The binder covers a mixed surface on an ABM domain-containing protein from Haladaptatus: strands bearing nonpolar side chains, helices where acidic residues lie among small hydrophobic ones, and a loop near the C-terminus. It is a nanobody and makes most of its contacts through CDR2.

Target sequence: MSEVVLVRQQLRPRKTEKLREWCAELEAREDEVMETLDNERVFTEARFLRSSEDGDFLFTFMEADDIEATKEAVEASEFDIDDDHAEVMDDVLVSGSTELLTPLDYFSNSARM

Starting nanobody: EVQLVESGGGLVQAGGSLGLSCSASGLTDIATESGWYRQAPGKQREFVARIDYLGRKIYADTVKGRFTISRDNAKNTVYLQMNSLKPEDTAVYYCSSELNGDSEYWGQGTLVTVSS

Predicted structure:
Amino acid sequence: MSEVVLVRQQLRPRKTEKLREWCAELEAREDEVMETLDNERVFTEARFLRSSEDGDFLFTFMEADDIEATKEAVEASEFDIDDDHAEVMDDVLVSGSTELLTPLDYFSNSARM
Amino acid sequence: EVQLVESGGGLVQAGGSLGLSCSASGLTDIATESGWYRQAPGKQREFVARIDYLGRKIYADTVKGRFTISRDNAKNTVYLQMNSLKPEDTAVYYCSSELNGDSEYWGQGTLVTVSS
Repeated sequence: MSEVVLVRQQLRPRKTEKLREWCAELEAREDEVMETLDNERVFTEARFLRSSEDGDFLFTFMEADDIEATKEAVEASEFDIDDDHAEVMDDVLVSGSTELLTPLDYFSNSARM
Repeated sequence: EVQLVESGGGLVQAGGSLGLSCSASGLTDIATESGWYRQAPGKQREFVARIDYLGRKIYADTVKGRFTISRDNAKNTVYLQMNSLKPEDTAVYYCSSELNGDSEYWGQGTLVTVSS
């Protein structure tokens, strides 16, 4: 059974467009992204933006084989794209705003192609 | 209740290496971010390194390539391996940790002196 994580982080003022641009770049570099997901044993990764009067928030969903193995792989990563990602996130996110949400349930229908 | 305790500081010659550790006790949740900062005499505290909940690492430009942050979640311990030390690395090194949505916690610091 795979494991899931949902994380909520707050964006710094005026940094939302930089985040959008970075996500577009990740899509353009999909082959590199897939290499890192394979190394991390991550099956699905998705990012969501929520805009509100109190600020913008980034939600990241991740489905992995073994989250502890994922953390070890990320920590040991030597991929350039992971370095780029860490630098962008450091620039656009409010330090200390990371909140891991509690998973309640998770279903993955094997009928998906 | 939550306490962070740094250890591993000391005197080392320029070009040498030193490993710092930061042990956390009293935690009621996991750390979502941990980091190292330093303060030299007469200077403001400056960022050194940070590791997030997934293990992504960020370093200050002045230490990149020489210092490595790591952690052992089972031991609630964060490490800073410092290589190729320079006299300008002399400072009190502080660790910090943030719990999921909670306040940021700080240790009391450990002195690192790099002699020329």

Every structure and every effect on binding described here is a computed prediction, not a measurement. Numbering runs sequentially along each chain and follows no antibody scheme. Each variant carries one swap in the binder and is compared with the reference, the best design up to that point.

## Tyrosine in place of Arg56

Arg56, in CDR2, rests against the target's helical residues His85 and Ala86. Tyrosine here is predicted to improve binding, and the variant becomes the reference. The ring keeps both contacts and adds target Val74 and Asp82, probably because its broad face suits this partly nonpolar patch better than a flexible, charged chain.

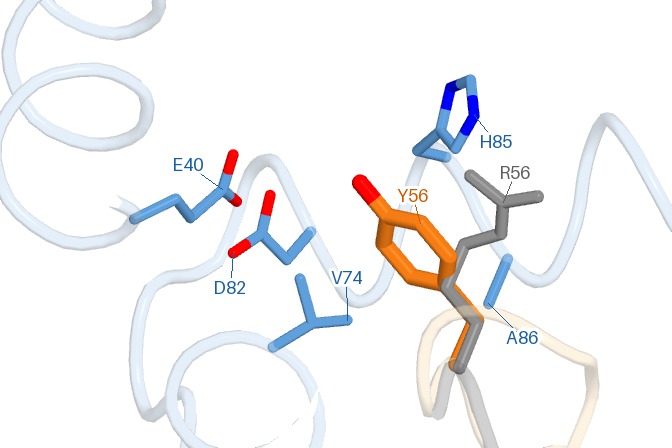
Tyrosine (orange) in place of Arg56 (gray), with target Val74, Asp82, His85 and Ala86 (blue). The close-ups each come from a single predicted structure, whose polar contacts are dashed; the discussion ignores those that don't recur across predictions.

## Isoleucine in place of Tyr53

Tyr53 of CDR2 leans on Leu100 in the target's loop. Isoleucine brings a large predicted loss. It still touches that leucine, but binder Thr32 no longer does. A shorter, branched side chain may be unable to fill the ring's space.

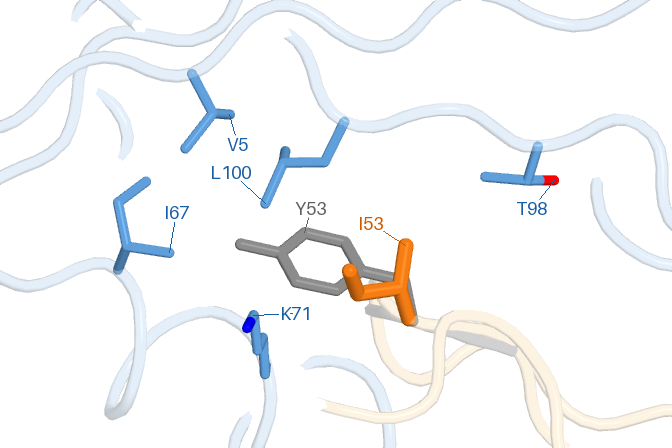
Isoleucine in place of Tyr53, near target Lys71, Thr98 and Leu100.

## Threonine in place of Ile51

Ile51, also in CDR2, lies against Glu75 on a target helix. The calculation strongly disfavors threonine. Smaller and more polar, it only grazes the glutamate, suggesting that nonpolar bulk is needed to hold this contact or support CDR2.

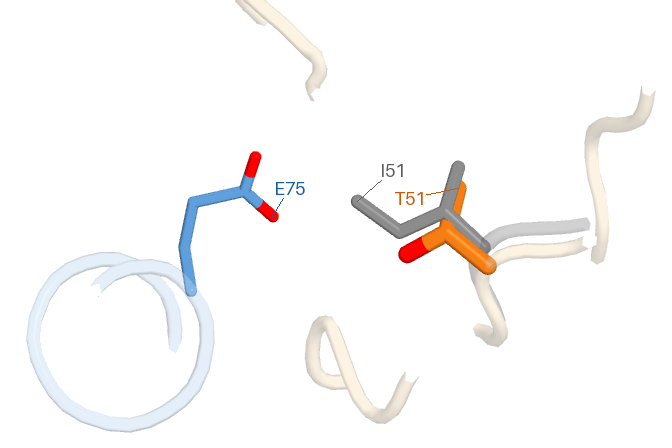
Threonine in place of Ile51, beside target Glu75.

## Glycine in place of Tyr56

Tyr56 spans target Val74, Asp82, His85 and Ala86. With glycine, the design ranks far worse. Only a faint contact with the valine survives, so the loss probably comes from uncovering this helical patch.

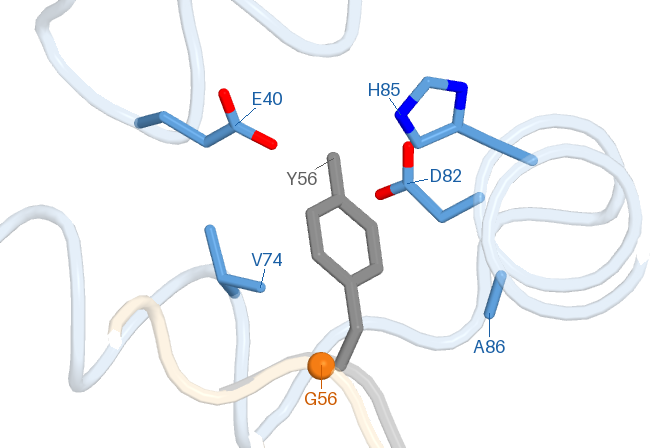
Glycine in place of Tyr56, with target Val74, Asp82, His85 and Ala86.

## Arginine in place of Gly55

Gly55 of CDR2 skims target Lys71, Val74 and Glu75. Arginine is predicted to impair binding greatly. It forms salt bridges with target Glu68 and Glu75, and binder Lys57 gains one to the latter, but binder Ile51 loses its contact there. The charge pairs apparently cannot repay the cost of fitting a side chain so close to the helix.

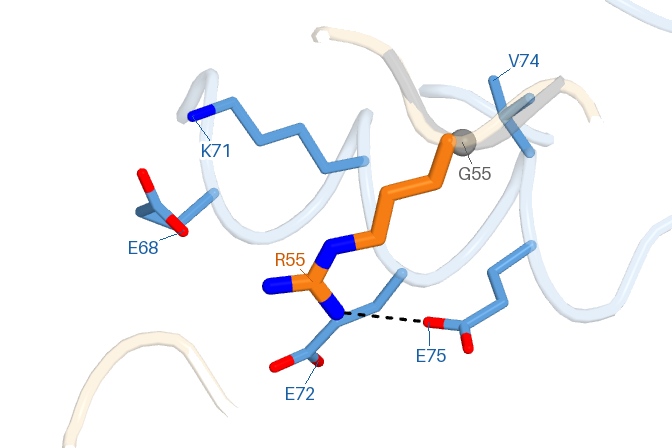
Arginine in place of Gly55, facing target Glu68, Lys71, Val74 and Glu75.

## Serine in place of Ile30

Ile30, in CDR1, has no lasting contact with the target in this reference. The serine variant ranks about the same, and isoleucine stays. Serine finds no partner either, which likely explains the indifference.

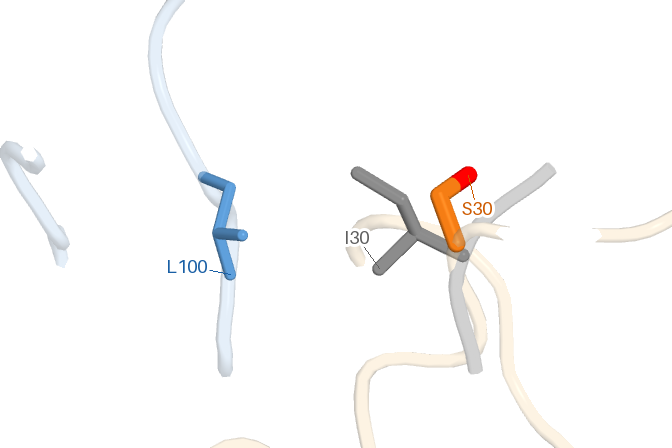
Serine in place of Ile30, shown with target Leu100.

## Tyrosine in place of Leu54

Leu54 of CDR2 touches target Met62 on a strand and Val74 on a helix. Tyrosine is favored by the calculation and joins Tyr56 in the reference. It keeps the methionine contact and trades target Val74 for Val7, plausibly because it reaches farther across the nonpolar strands. Elsewhere, binder Glu33 gains a hydrogen bond to target Ser95, while binder Thr32 leaves target Leu100.

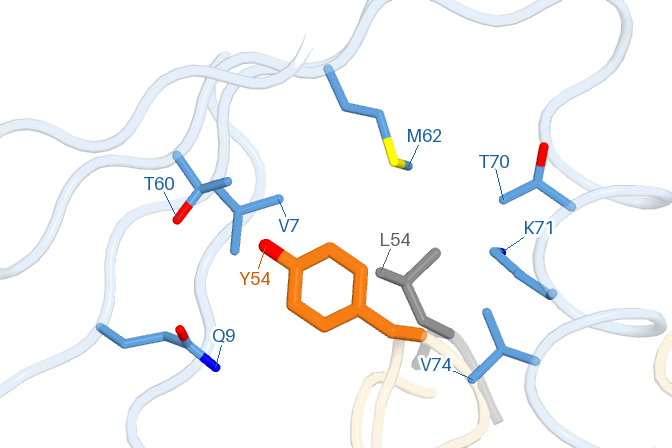
Tyrosine in place of Leu54, among target Val7, Met62 and Val74.

## Alanine in place of Gly55

Gly55 still brushes target Lys71, Val74 and Glu75. Alanine, which adds a methyl group, ranks worse. It meets all three more fully, and binder Tyr53 picks up target Val5. The extra contact may amount to crowding, or the loop may need a backbone shape that glycine adopts more easily.

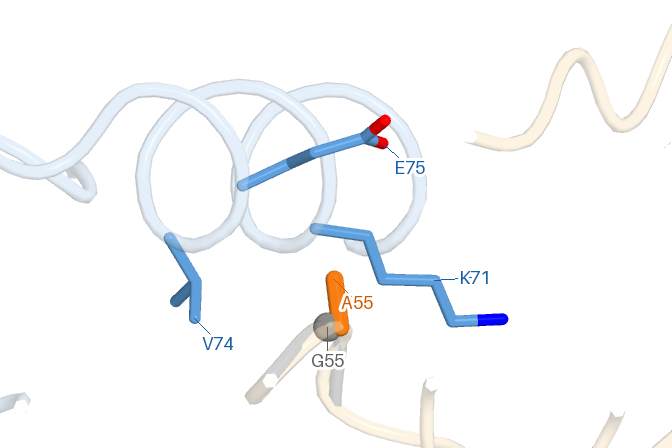
Alanine in place of Gly55, next to target Lys71, Val74 and Glu75.

## Valine in place of Ile58

Ile58 of CDR2 lies along the target helix at Ala86, Glu87 and Asp90. Valine leaves predicted binding essentially unchanged and is not kept. It gives up only the glutamate contact, which therefore seems to contribute little.

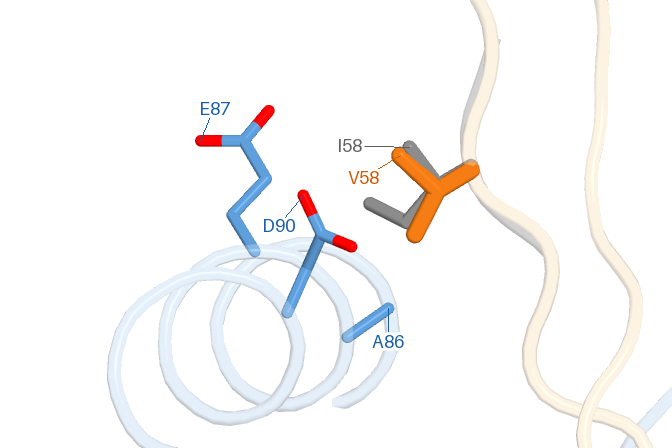
Valine in place of Ile58, with target Ala86, Glu87 and Asp90.

## Tyrosine in place of Glu98

Glu98, in CDR3, sits against Gly96 of the target's loop. Tyrosine yields a predicted gain and is carried forward with Tyr54 and Tyr56. It covers target Ser95 as well as Gly96, and binder Ile30 now reaches target Leu100. Glycine leaves the backbone exposed, which may offer a good seat for a flat ring.

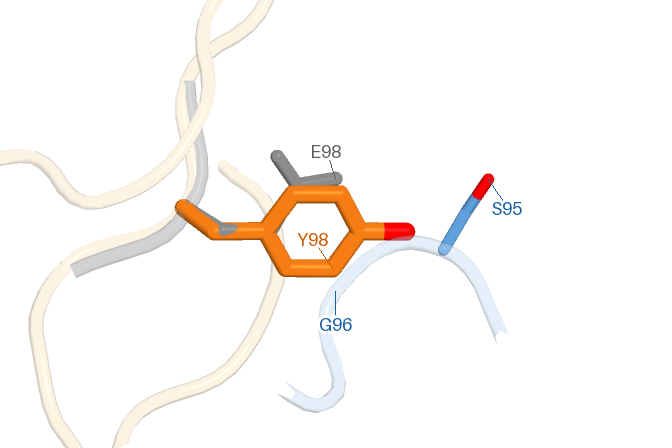
Tyrosine in place of Glu98, beside target Ser95 and Gly96.

## Lysine in place of Arg50

Arg50 of CDR2 forms a salt bridge with target Asp90. The calculation has no clear preference between it and lysine, so arginine remains. Lysine lies against the aspartate and preserves the bridge, suggesting that either positive group serves.

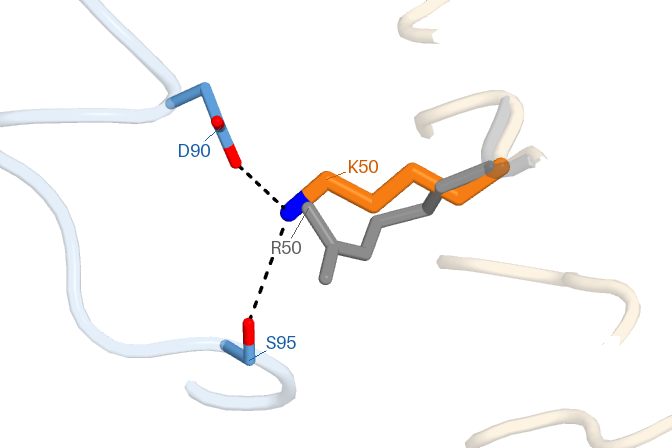
Lysine in place of Arg50, near target Asp90 and Ser95.

## Phenylalanine in place of Tyr54

Tyr54 rests on target Val7 and Met62. Phenylalanine ranks about level, leaving the reference as it is. Both contacts persist and target Thr60 is added, so the ring appears to matter more than its hydroxyl.

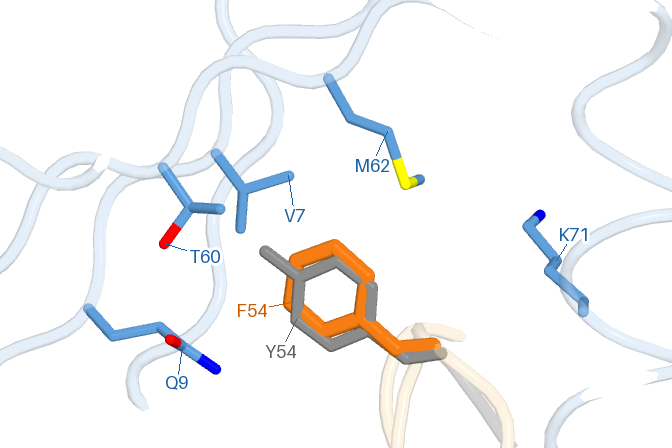
Phenylalanine in place of Tyr54, with target Val7, Thr60 and Met62.

## Phenylalanine in place of Tyr53

In the current reference, Tyr53 touches target Val7, Lys71 and Leu100. The swap to phenylalanine is predicted to be neutral and is not adopted. All these contacts remain. Set beside the isoleucine result, this points to a need for aromatic shape and size.

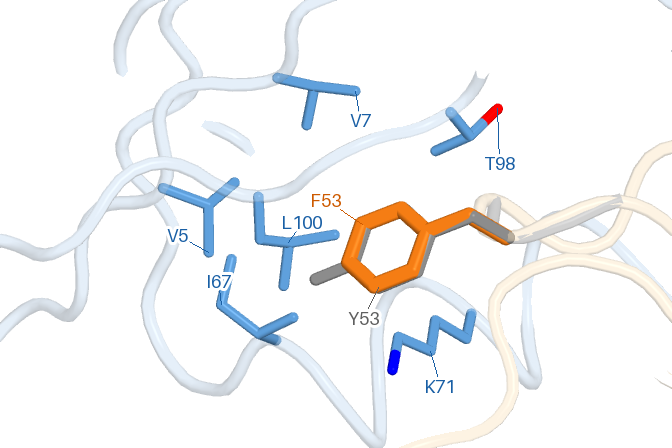
Phenylalanine in place of Tyr53, among target Val7, Lys71 and Leu100.

## Glycine in place of Tyr54

Tyr54 meets the target's strands at Val7 and Met62. Glycine is disfavored by the calculation. It loses both contacts and merely grazes target Lys71 and Val74. Binder Arg71, in the framework, also comes near the like-charged target Lys71, and binder Ile30 parts from target Leu100. Lost nonpolar contact is the likeliest cause, perhaps compounded by repulsion.

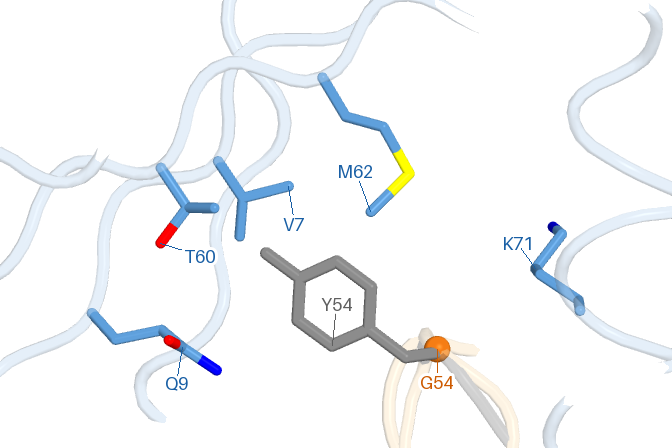
Glycine in place of Tyr54, with target Val7, Met62 and Lys71.

## Phenylalanine in place of Tyr98

Tyr98 covers target Ser95 and Gly96. Phenylalanine gives neither a clear predicted gain nor a loss, and tyrosine is retained. Only the glycine contact remains, consistent with the ring over the backbone being the useful feature.

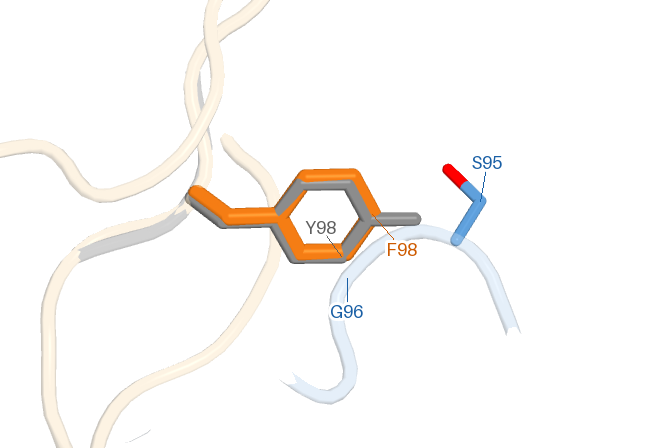
Phenylalanine in place of Tyr98, next to target Ser95 and Gly96.

## Tyrosine in place of Gly55

Gly55 has only glancing contact with target Lys71, Val74 and Glu75. Tyrosine is predicted to impair binding. It presses on the lysine and glutamate, while binder Tyr53 and Asn73 reach target Val5 and Glu68, respectively. Binder Ile51 loses target Glu75, as it does with arginine. Alanine ranks worse without that loss, however, so limited room or backbone geometry is the more likely common cause.

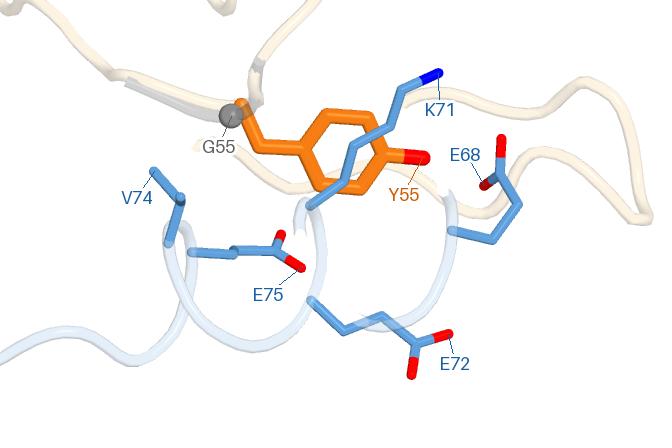
Tyrosine in place of Gly55, facing target Glu68, Lys71, Val74 and Glu75.

## Proline in place of Thr32

Thr32, in CDR1, touches Thr98 of the target's loop. The proline variant ranks worse. That contact persists, and binder Glu33 gains hydrogen bonds to the same threonine and a contact with target Gly96. Target Leu100, however, loses both its contact with binder Ile30 and its backbone hydrogen bond with binder Asn100. Proline's rigidity may shift how the binder meets this loop.

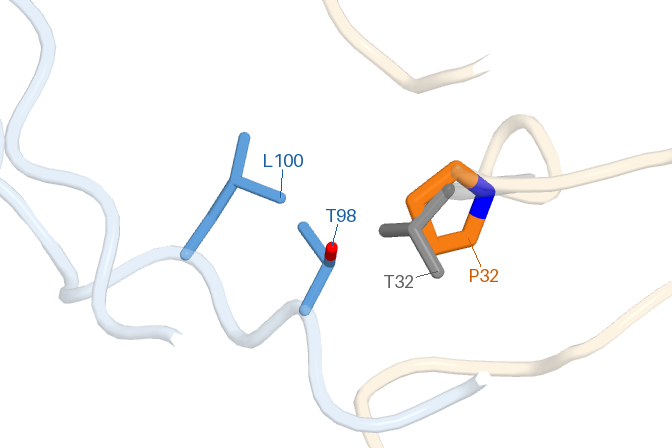
Proline in place of Thr32, near target Thr98 and Leu100.

## Phenylalanine in place of Tyr56

Tyr56 lies across target Val74, Asp82, His85 and Ala86. Phenylalanine makes no appreciable difference to the calculation, and the reference stands. It touches the same residues, so the hydroxyl again seems dispensable.

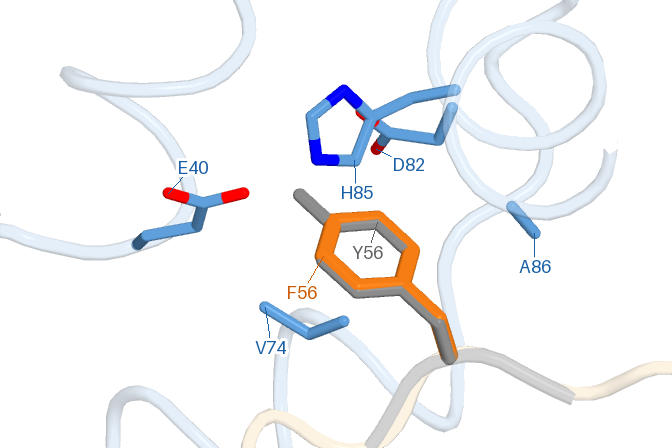
Phenylalanine in place of Tyr56, with target Val74, Asp82, His85 and Ala86.

## The resulting design

The best design has tyrosine in place of each of Leu54, Arg56 and Glu98. It ranks far better than the starting nanobody, and its interface is predicted with confidence.

Final nanobody: EVQLVESGGGLVQAGGSLGLSCSASGLTDIATESGWYRQAPGKQREFVARIDYYGYKIYADTVKGRFTISRDNAKNTVYLQMNSLKPEDTAVYYCSSYLNGDSEYWGQGTLVTVSS

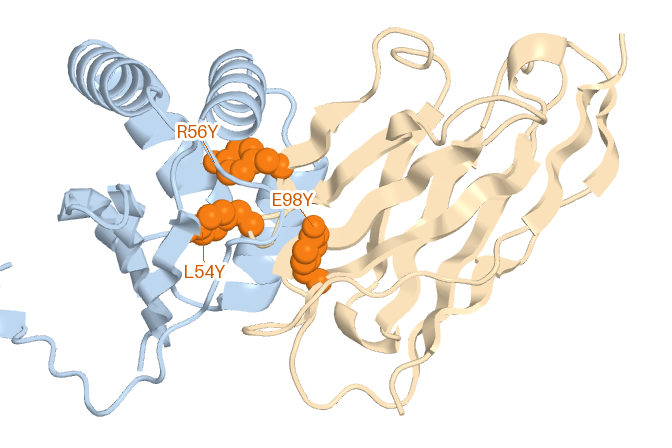
The whole final complex, with the target pale blue, the binder pale orange, and binder Tyr54, Tyr56 and Tyr98 as orange spheres.

Against this target, the predictions favor aromatic rings at four binder positions. Position 53 meets target Val7, Lys71 and Leu100, and position 54 covers the target's strands at Val7 and Met62. Position 56 spans the target's helical patch around Val74 and His85, while position 98 lies over target Gly96. Tyrosine and phenylalanine do about equally well at each when exchanged singly.

Around these rings, the calculation favors keeping the binder's nonpolar Ile51 against target Glu75 and its Gly55 beside the same helix. Binder position 50 pairs with target Asp90 as either arginine or lysine, and position 58 accepts isoleucine or valine.

The predictions weigh against removing the rings at binder positions 53, 54 or 56, against a small polar residue at 51, and against proline at 32. They also disfavor every side chain tried at position 55, even though each makes more contact with the target than glycine does.